The target is a bacterial transcriptional regulator.

Target sequence: MPSQAVMKPTAVPTRRAVLDTLKCEGRAEVRALADAIGVSGVAVRQHLLALEAEGLVAAEDEARPKGRPVKLYRLTEAAARYFPDAHAELTVGLLGSMRQAFGEAGLNRLLSVRGREQADEYLTRMAGATDLRARLDSLAAIRTEEGYMAEIREAPGGGFLLIENHCPICRAAAACSGLCEAELQVFRRALGDRVRVERTDHILAGARRCAYRVTE

Starting binder: QPLSYEERFVALSRKAMRLLKEYKGKLSVYEIAEKLYEETKDTSGFTREQAKIMVAFLHHLMQ

Backbone model:
């Protein structure tokens, strides 16, 4: 069972909270944003208008079976500067250097060795978690510290979804698919042999973000 | 018995990661790479440049 810690609202500016919420939800209407952030719909709408004028969000209407169409907002590509892919150019260069020095096999071997070390570090940090949900919550917290904006949801049909709303190494992963495979193996090792982990959404295959289905 | 290429690669990689952790904030990445090479040059079979590239890459991955 997770800790019964007291929940407190974040102290982030509302403008930033709108950007973060849209990043996590993909698309959202004003009421959903207001509820998620804990401010008025008027305040949210004012920020959305400013962000739209800056080209950072876009709106579309979605028809409803009943009532008026609802206006849904989403981030544009221009908003990417608020969710950085840190050191991408240097990392891509180092991938090339690794291939030249050790070959593709050597690069993949190094990724495997590092992945095992990373999984062991995760296991140590997750050691206080006693059930699968608690272990996933701990893992998501670690991944969020590392920039992946991770969250856990219950999956339709059973199990959980591990969702990573941002990939801070996305350009490097486009240059080396072994990075994404190493990440999957890290999760498998960190969650253990009694848990199945399968990638269900892959940002490099066109999905909005990466997601993994986790089942016992 | 001599170690295989794979065994030497794994050993070098693990030592690189240990040095990066141990000397974080104490030595530069360049100094760590030189230390790795000097401590392993008689046994690893890898060049100074290979050690440098490996340490630089691992440093990035471990950020």
């Amino acid at each position: 069972m997770p800790s019964q810690a007291v929940m407190k609202p974040t102290a982030v500016p509302t403008r930033r909270a709108v950007l973060d919420t849209l990043k996590c939800e993909g698309r959202a209407e004003v009421r959903a944003l207001a509820d998620a952030i804990g401010v008025s719909g008027v305040a949210v709408r004012q920020h959305l208008l400013a962000l739209e004028a800056e080209g950072l969000v876009a709106a579309e209407d979605e028809a409803r079976p009943k009532g008026r169409p609802v206006k849904l907002y989403r981030l544009t590509e221009a908003a990417a500067r608020y969710f950085p892919d840190a050191h991408a150019e240097l990392t891509v260069g180092l991938l090339g250097s690794m291939r030249q020095a050790f070959g593709e096999a050597g690069l993949n071997r190094l990724l495997s060795v590092r992945g095992r070390e990373q999984a062991d570090e995760y296991l140590t940090r997750m050691a206080g978690a006693t059930d699968l949900r608690a272990r996933l919550d701990s893992l998501a917290a670690i991944r969020t510290e590392e920039g992946y904006m991770a969250e856990i949801r219950e999956a339709p049909g059973g199990g959980f979804l591990l969702i990573e709303n941002h990939c801070p190494i996305c350009r490097a992963a486009a240059a080396c698919s072994g990075l994404c495979e190493a990440e999957l193996q890290v999760f498998r090792r960190a969650l253990g042999d009694r848990v199945r982990v399968e990638r269900t959404d892959h940002i490099l295959a066109g999905a909005r973000r990466c997601a993994y289905r986790v089942t016992e | 018995q001599p170690l295989s290429y794979e065994e030497r690669f794994v050993a070098l990689s693990r030592k690189a990661m240990r040095l990066l952790k141990e000397y974080k904030g104490k030595l530069s990445v360049y100094e760590i790479a030189e230390k790795l090479y000097e401590e392993t040059k008689d046994t690893s079979g890898f060049t100074r440049e290979q050690a440098k590239i490996m340490v630089a890459f691992l440093h990035h991955l471990m950020q």

Every structure and outcome here is computed rather than measured, with each effect resting on how favorably the modelled interface is judged.

Problem: Binder Lys21 forms salt bridges with target Glu117 and Glu121, while binder Leu61 grazes target Leu111, Arg114 and Leu179. What follows from mutating lysine 21 to asparagine and leucine 61 to phenylalanine?

Solution: Predicted affinity falls sharply, and the starting design remains the running best. Phe61 packs against target Thr91 and Leu179, but Asn21 finds no steady partner, and binder Met17 loses two neighbors. The lost charge pairing may outweigh the new packing.

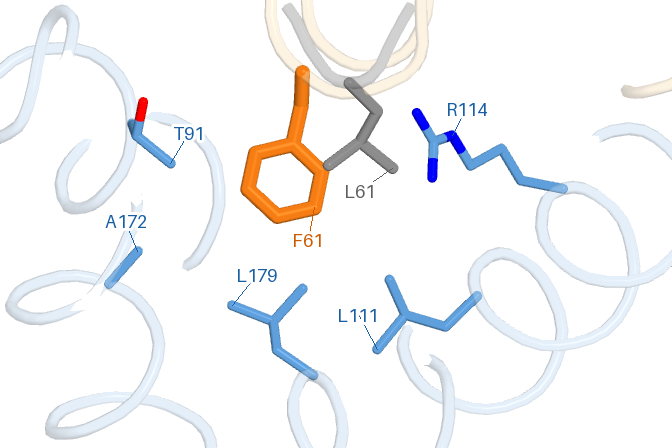
Leucine 61 to phenylalanine near target Thr91 and Leu179, with the old side chain gray, the new one orange and target residues blue. Here and below, any dashes link polar atoms that lie close in one sampled model; the discussion ignores those that don't recur across predictions.

Problem: Binder Phe9 lies against target Phe102, Gly106, Arg109 and Leu110, and binder Ile53 against target Ser97, Met98 and Ala101. How do phenylalanine 9 to isoleucine and isoleucine 53 to methionine fare?

Solution: Predicted affinity falls far below the running best. Ile9 no longer reaches Arg109, and Met53 misses Ala101. Both remain hydrophobic, so shape probably matters here too.

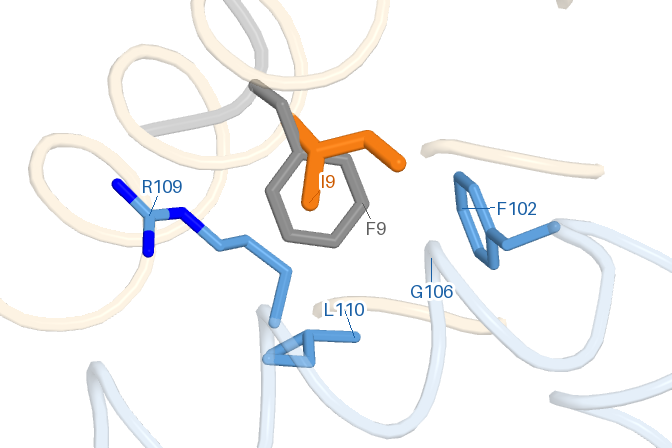
Phenylalanine 9 to isoleucine, with target Phe102, Gly106, Arg109 and Leu110.

Problem: On the binder's first helix, Glu6 pairs with target Arg109, Ser13 brushes target Leu110 and Val113, and Lys21 holds its two glutamates. What about glutamate 6 to asparagine, serine 13 to glutamate and lysine 21 to arginine?

Solution: There is a large fall in predicted affinity, and the binder cannot be placed reliably. Arginine preserves the charge at 21, so likelier causes are the lost acid at 6 and the new charge beside hydrophobic residues at 13.

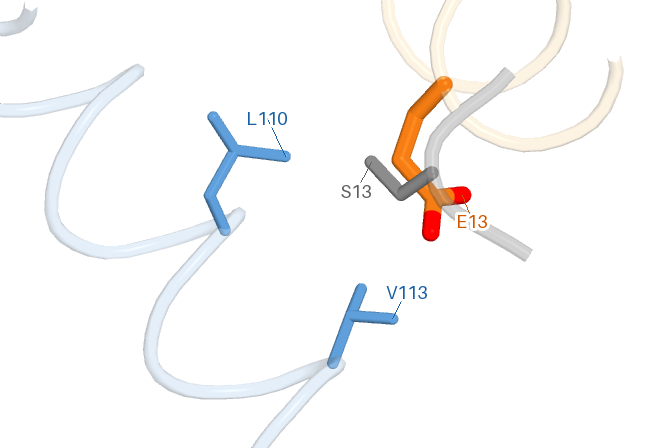
Serine 13 to glutamate beside target Leu110 and Val113.

Problem: Binder Tyr5 skims target Phe102 and Arg109, and binder Arg14 sits near the similarly charged target Arg116. What do tyrosine 5 to tryptophan and arginine 14 to isoleucine do?

Solution: Predicted affinity is essentially unchanged, and the running best stands. Trp5 only brushes target Phe102 and Gly106, and Ile14 target Val113. Both positions seem peripheral in this design.

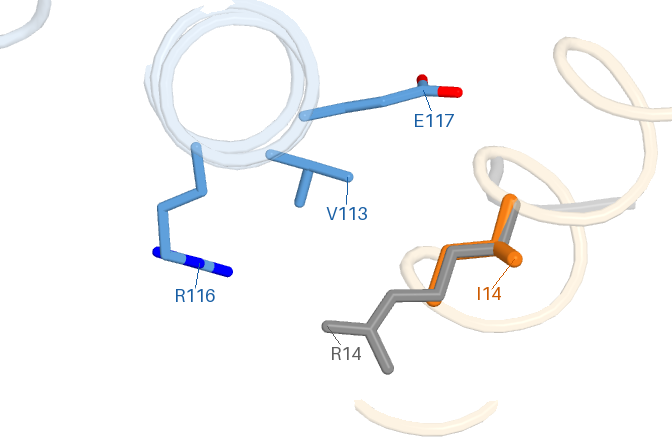
Arginine 14 to isoleucine, with target Val113, Arg116 and Glu117.

Problem: On the binder's third helix, Leu58 rests on target Leu110, and His60 on target His87, Leu90 and Leu94. What if leucine 58 to alanine and histidine 60 to lysine accompany lysine 21 to glutamine, at the glutamate-facing position?

Solution: Predicted affinity falls steeply, with no dependable binding arrangement. The variant removes a salt-bridging charge, shortens a hydrophobic side chain and puts a charge near leucines; any of these could contribute.

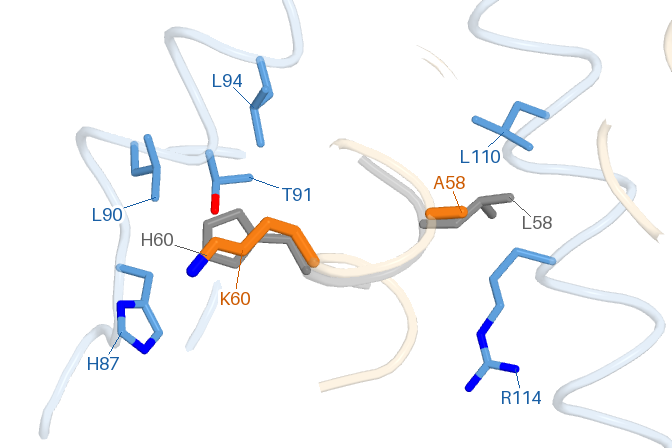
Histidine 60 to lysine and leucine 58 to alanine, with target His87, Leu90, Leu94 and Leu110.

Problem: Binder Gln50 lies on target Phe102 and hydrogen-bonds to the backbone of target Ala101. Binder Glu6 still pairs with Arg109, and Ser13 brushes Leu110 and Val113. How do glutamate 6 to tryptophan, serine 13 to arginine and glutamine 50 to leucine perform?

Solution: The model cannot settle on a complex, and predicted affinity falls heavily. As with the earlier variant at 6 and 13, losing the acid and crowding a charge against hydrophobic surface are plausible causes.

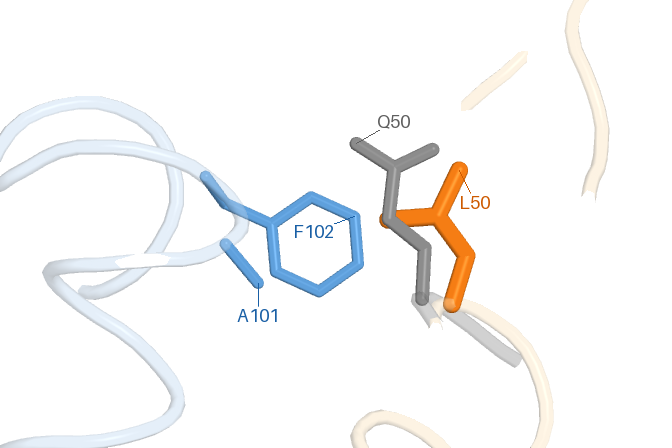
Glutamine 50 to leucine, laid onto the earlier design's pose beside target Ala101 and Phe102.

Problem: Binder Glu6 packs against target Arg109 as well as pairing with its charge, and binder Met62, in the tail, leans on target Arg114. What comes of glutamate 6 to aspartate and methionine 62 to phenylalanine?

Solution: Predicted affinity rises, and this variant becomes the running best. Asp6 keeps the salt bridge, while Phe62 reaches target Leu111 and Leu179 as well as Arg114. Binder Leu61 now packs on target Thr91 and Leu179, and binder Arg14 takes over target Glu117 from Lys21. Broader hydrophobic contact with the charge pair intact may explain the gain.

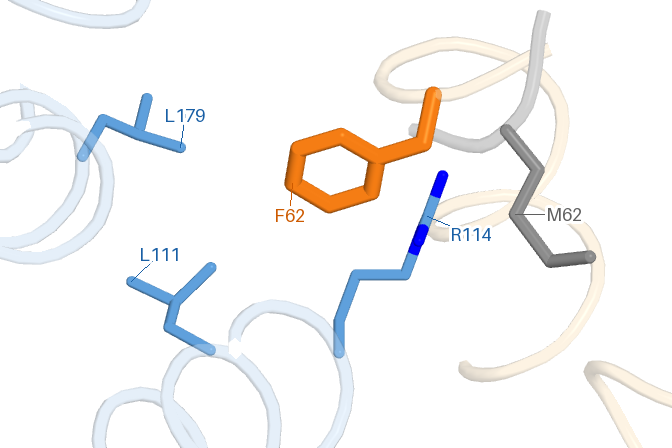
Methionine 62 to phenylalanine, with target Leu111, Arg114 and Leu179.

Problem: Binder Phe57 nestles among target Leu94, Leu95, Met98, Leu107, Leu110 and Leu111, while binder Phe9 covers the patch around target Phe102. What happens with phenylalanine 9 to tyrosine and phenylalanine 57 to glutamate?

Solution: Predicted affinity falls drastically, leaving no trustworthy pose. Burying a carboxylate among leucines costs it its water without supplying a partner, so Glu57 is the likelier cause, though the hydroxyl of Tyr9 may add to it.

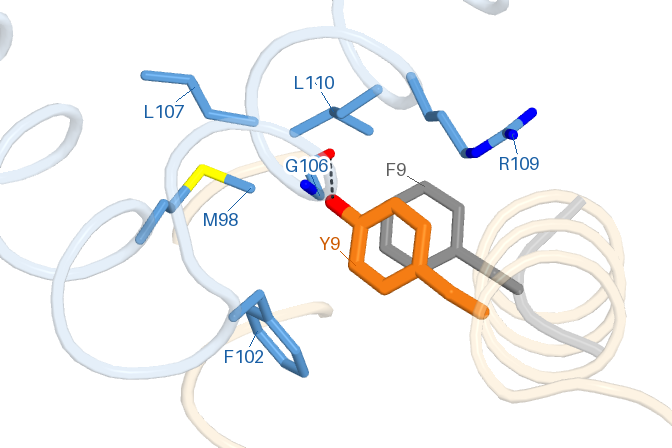
Phenylalanine 9 to tyrosine, with target Met98, Phe102, Arg109 and Leu110.

Problem: Binder Met17 stretches across target Val113, Arg114 and Glu117, and binder Gln50 meets target Ala101 and Phe102. What is the effect of methionine 17 to aspartate with glutamine 50 to leucine?

Solution: A large fall in predicted affinity follows, and the binder's position becomes uncertain. Aspartate offers little packing surface and may repel Glu117. Leucine cannot make glutamine's side-chain hydrogen bond, but its share is unknown.

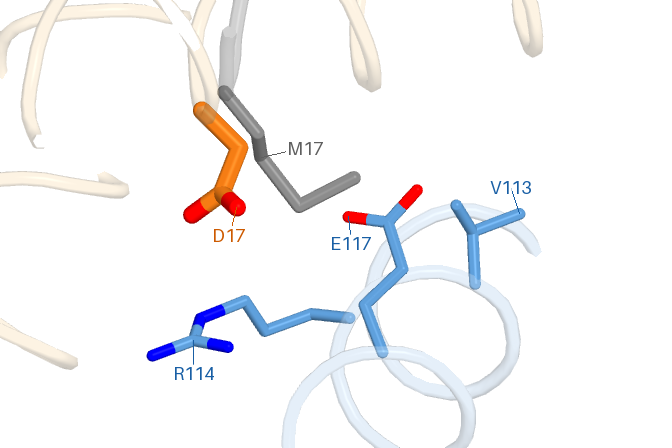
Methionine 17 to aspartate near target Val113, Arg114 and Glu117.

Problem: Binder Phe57 fills its hydrophobic pocket, His60 touches target Leu90 and Leu94, and Phe62 covers target Leu111, Arg114 and Leu179. Where do phenylalanine 57 to leucine, histidine 60 to lysine and phenylalanine 62 to tyrosine lead?

Solution: Predicted affinity falls by a wide margin. Leu57 loses target Leu107, Leu110 and Leu111, and Tyr62 keeps only Arg114, although Lys60 adds target His87. An underfilled pocket is a reasonable explanation.

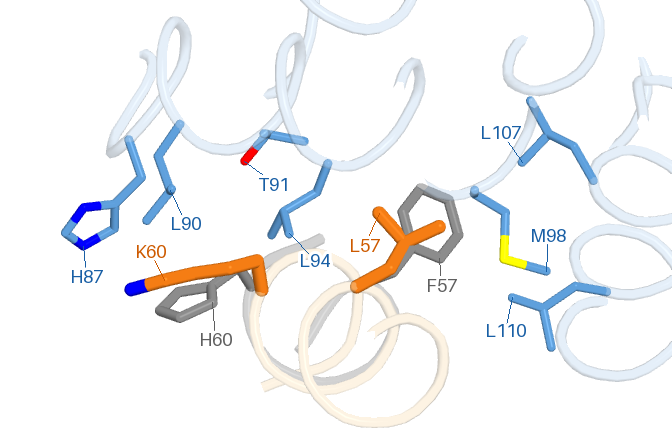
Phenylalanine 57 to leucine and histidine 60 to lysine, with target His87, Leu94, Met98, Leu107 and Leu110.

Problem: Phe46, in a binder loop, rests on target Phe102, and binder Phe62 on target Leu111, Arg114 and Leu179. How does the design respond to phenylalanine 46 to proline and phenylalanine 62 to tyrosine?

Solution: It suffers a steep fall in predicted affinity. Pro46 makes no lasting contact, and Tyr62 again retains only Arg114. Proline removes an aromatic contact and may reshape the loop, while tyrosine's hydroxyl may sit poorly beside the leucines.

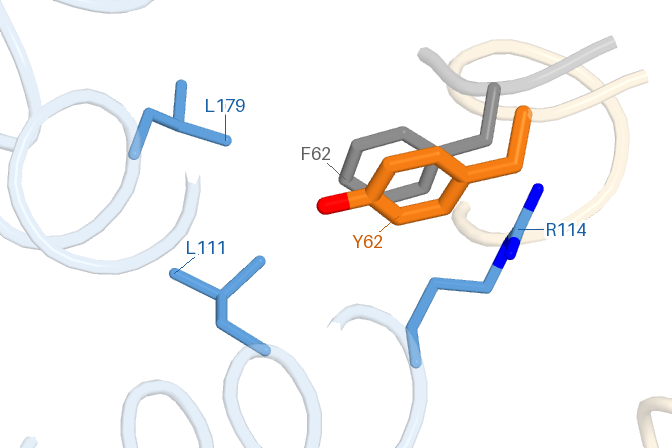
Phenylalanine 62 to tyrosine, with target Leu111, Arg114 and Leu179.

Problem: Binder Met17 lies along target Val113, Arg114 and Glu117, and binder His60 against target Leu90 and Leu94. What results from methionine 17 to leucine and histidine 60 to serine?

Solution: Predicted affinity rises, and both mutations enter the running best. Leu17 keeps all three neighbors, while Ser60 packs against target Thr91 and hydrogen-bonds to it. That bond and the less flexible leucine may both help. Binder Phe62 lets go of Leu111 and Leu179, so those contacts appear dispensable.

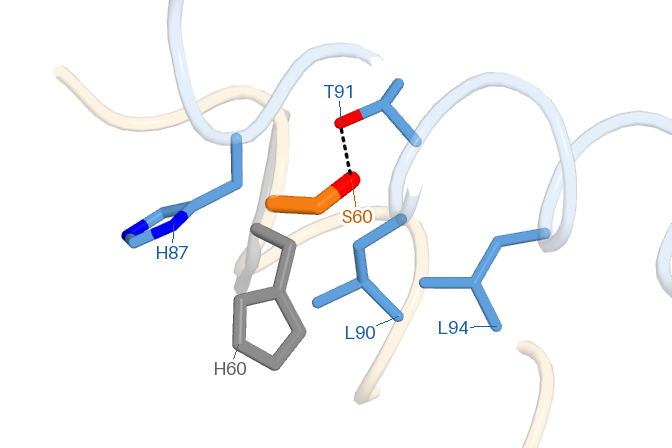
Histidine 60 to serine, with target His87, Leu90, Thr91 and Leu94.

Problem: Binder Phe9 sits by target Phe102, Leu17 by target Val113, and Phe57 in the leucine-lined pocket. What do phenylalanine 9 to methionine, leucine 17 to asparagine and phenylalanine 57 to lysine bring?

Solution: Predicted affinity falls severely, and no convincing complex emerges. Three hydrophobic contacts change together, and lysine at 57 probably faces the same burial penalty as glutamate.

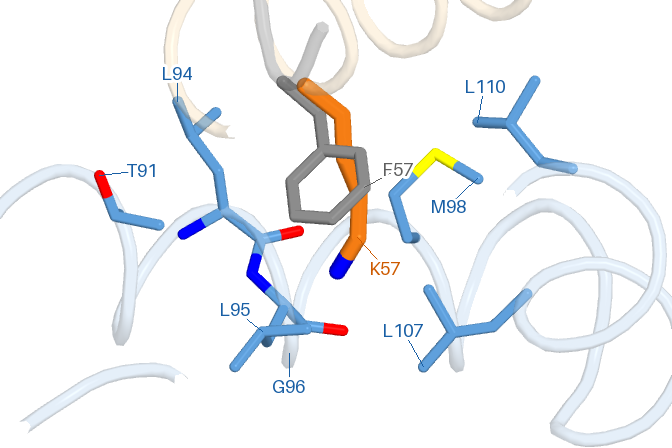
Phenylalanine 57 to lysine, laid onto the earlier design's pose among target Leu94, Leu95, Met98, Leu107 and Leu110.

Problem: Binder Val10 and Ser13 both touch target Val113, while binder Phe62 now only skims target Arg114. What about valine 10 to aspartate, serine 13 to valine and phenylalanine 62 to glutamine?

Solution: Predicted affinity rises, making this the running best. Asp10 joins Asp6 in pairing with target Arg109, Val13 packs on target Leu110 and Val113, and Gln62 merely grazes target His87. Binder Lys21 regains its bridge to target Glu121, while Gln50 loses its hydrogen bond. The second acid and the nonpolar valine are likely contributors, though neither is tested alone.

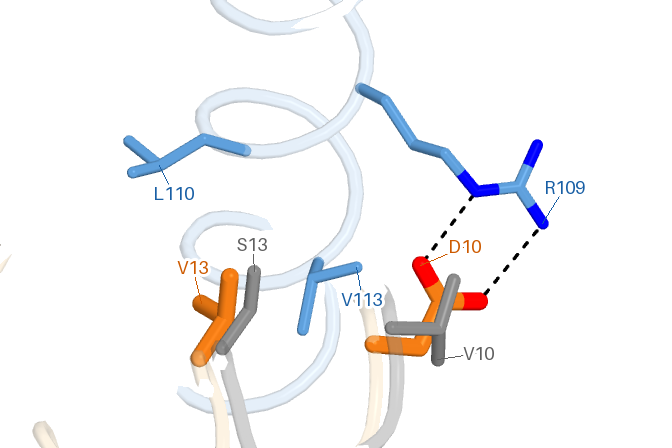
Valine 10 to aspartate and serine 13 to valine, with target Arg109, Leu110 and Val113.

Problem: Binder Lys21 pairs with target Glu121, and binder Phe57 still occupies the pocket around target Met98. How do lysine 21 to serine and phenylalanine 57 to histidine compare?

Solution: Predicted affinity falls a long way, so neither is kept. Ser21 has no stable partner, and His57 reaches only target Leu94, Leu95 and Met98. Like leucine, the smaller, more polar ring seems unable to fill the pocket.

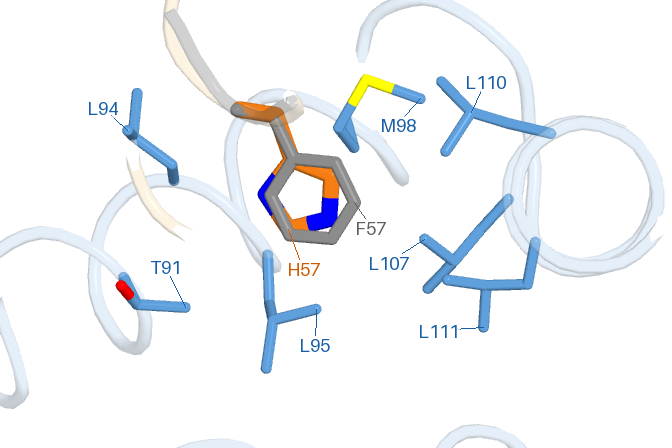
Phenylalanine 57 to histidine, with target Leu94, Leu95, Met98, Leu107, Leu110 and Leu111.

The best design overall carries Asp6, Asp10, Val13, Leu17, Ser60 and Gln62, with a confidently modelled interface and predicted affinity far above the start.

Final binder: QPLSYDERFDALVRKALRLLKEYKGKLSVYEIAEKLYEETKDTSGFTREQAKIMVAFLHSLQQ

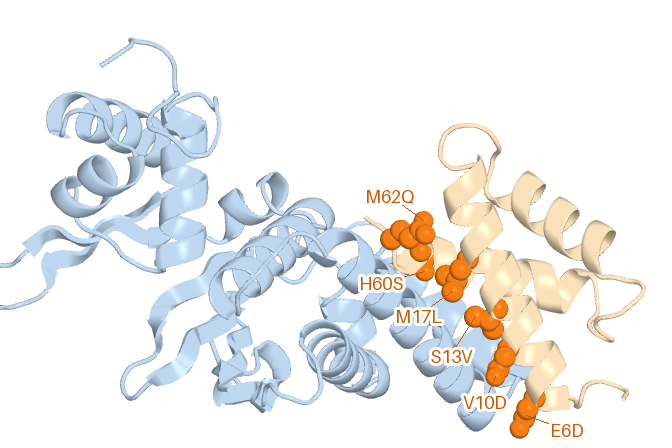
The final complex, with the target pale blue, the binder pale orange and side chains that differ from the start as orange spheres.

Because mutations always come in groups, each preference is an inference. The predictions favor a hydrophobic center: binder Phe57 in the pocket formed by target Met98 and five leucines, and binder Phe9 and Phe46 against target Phe102, supported by Ile53, Met54 and Leu58. Binder positions 13 and 17 suit aliphatic side chains, such as valine and leucine, along the target helix from Leu110 to Glu117.

Around that center, the predictions favor aspartates at binder positions 6 and 10 for target Arg109, lysine at 21 for target Glu121, and a small hydrogen-bonding residue at 60 for target Thr91. Binder positions 5 and 14 appear tolerant, and 62 need not stay aromatic. The changes to avoid are charged or smaller residues at 57, charges at 13, short polar residues at 17, and loss of the charges at 6 and 21.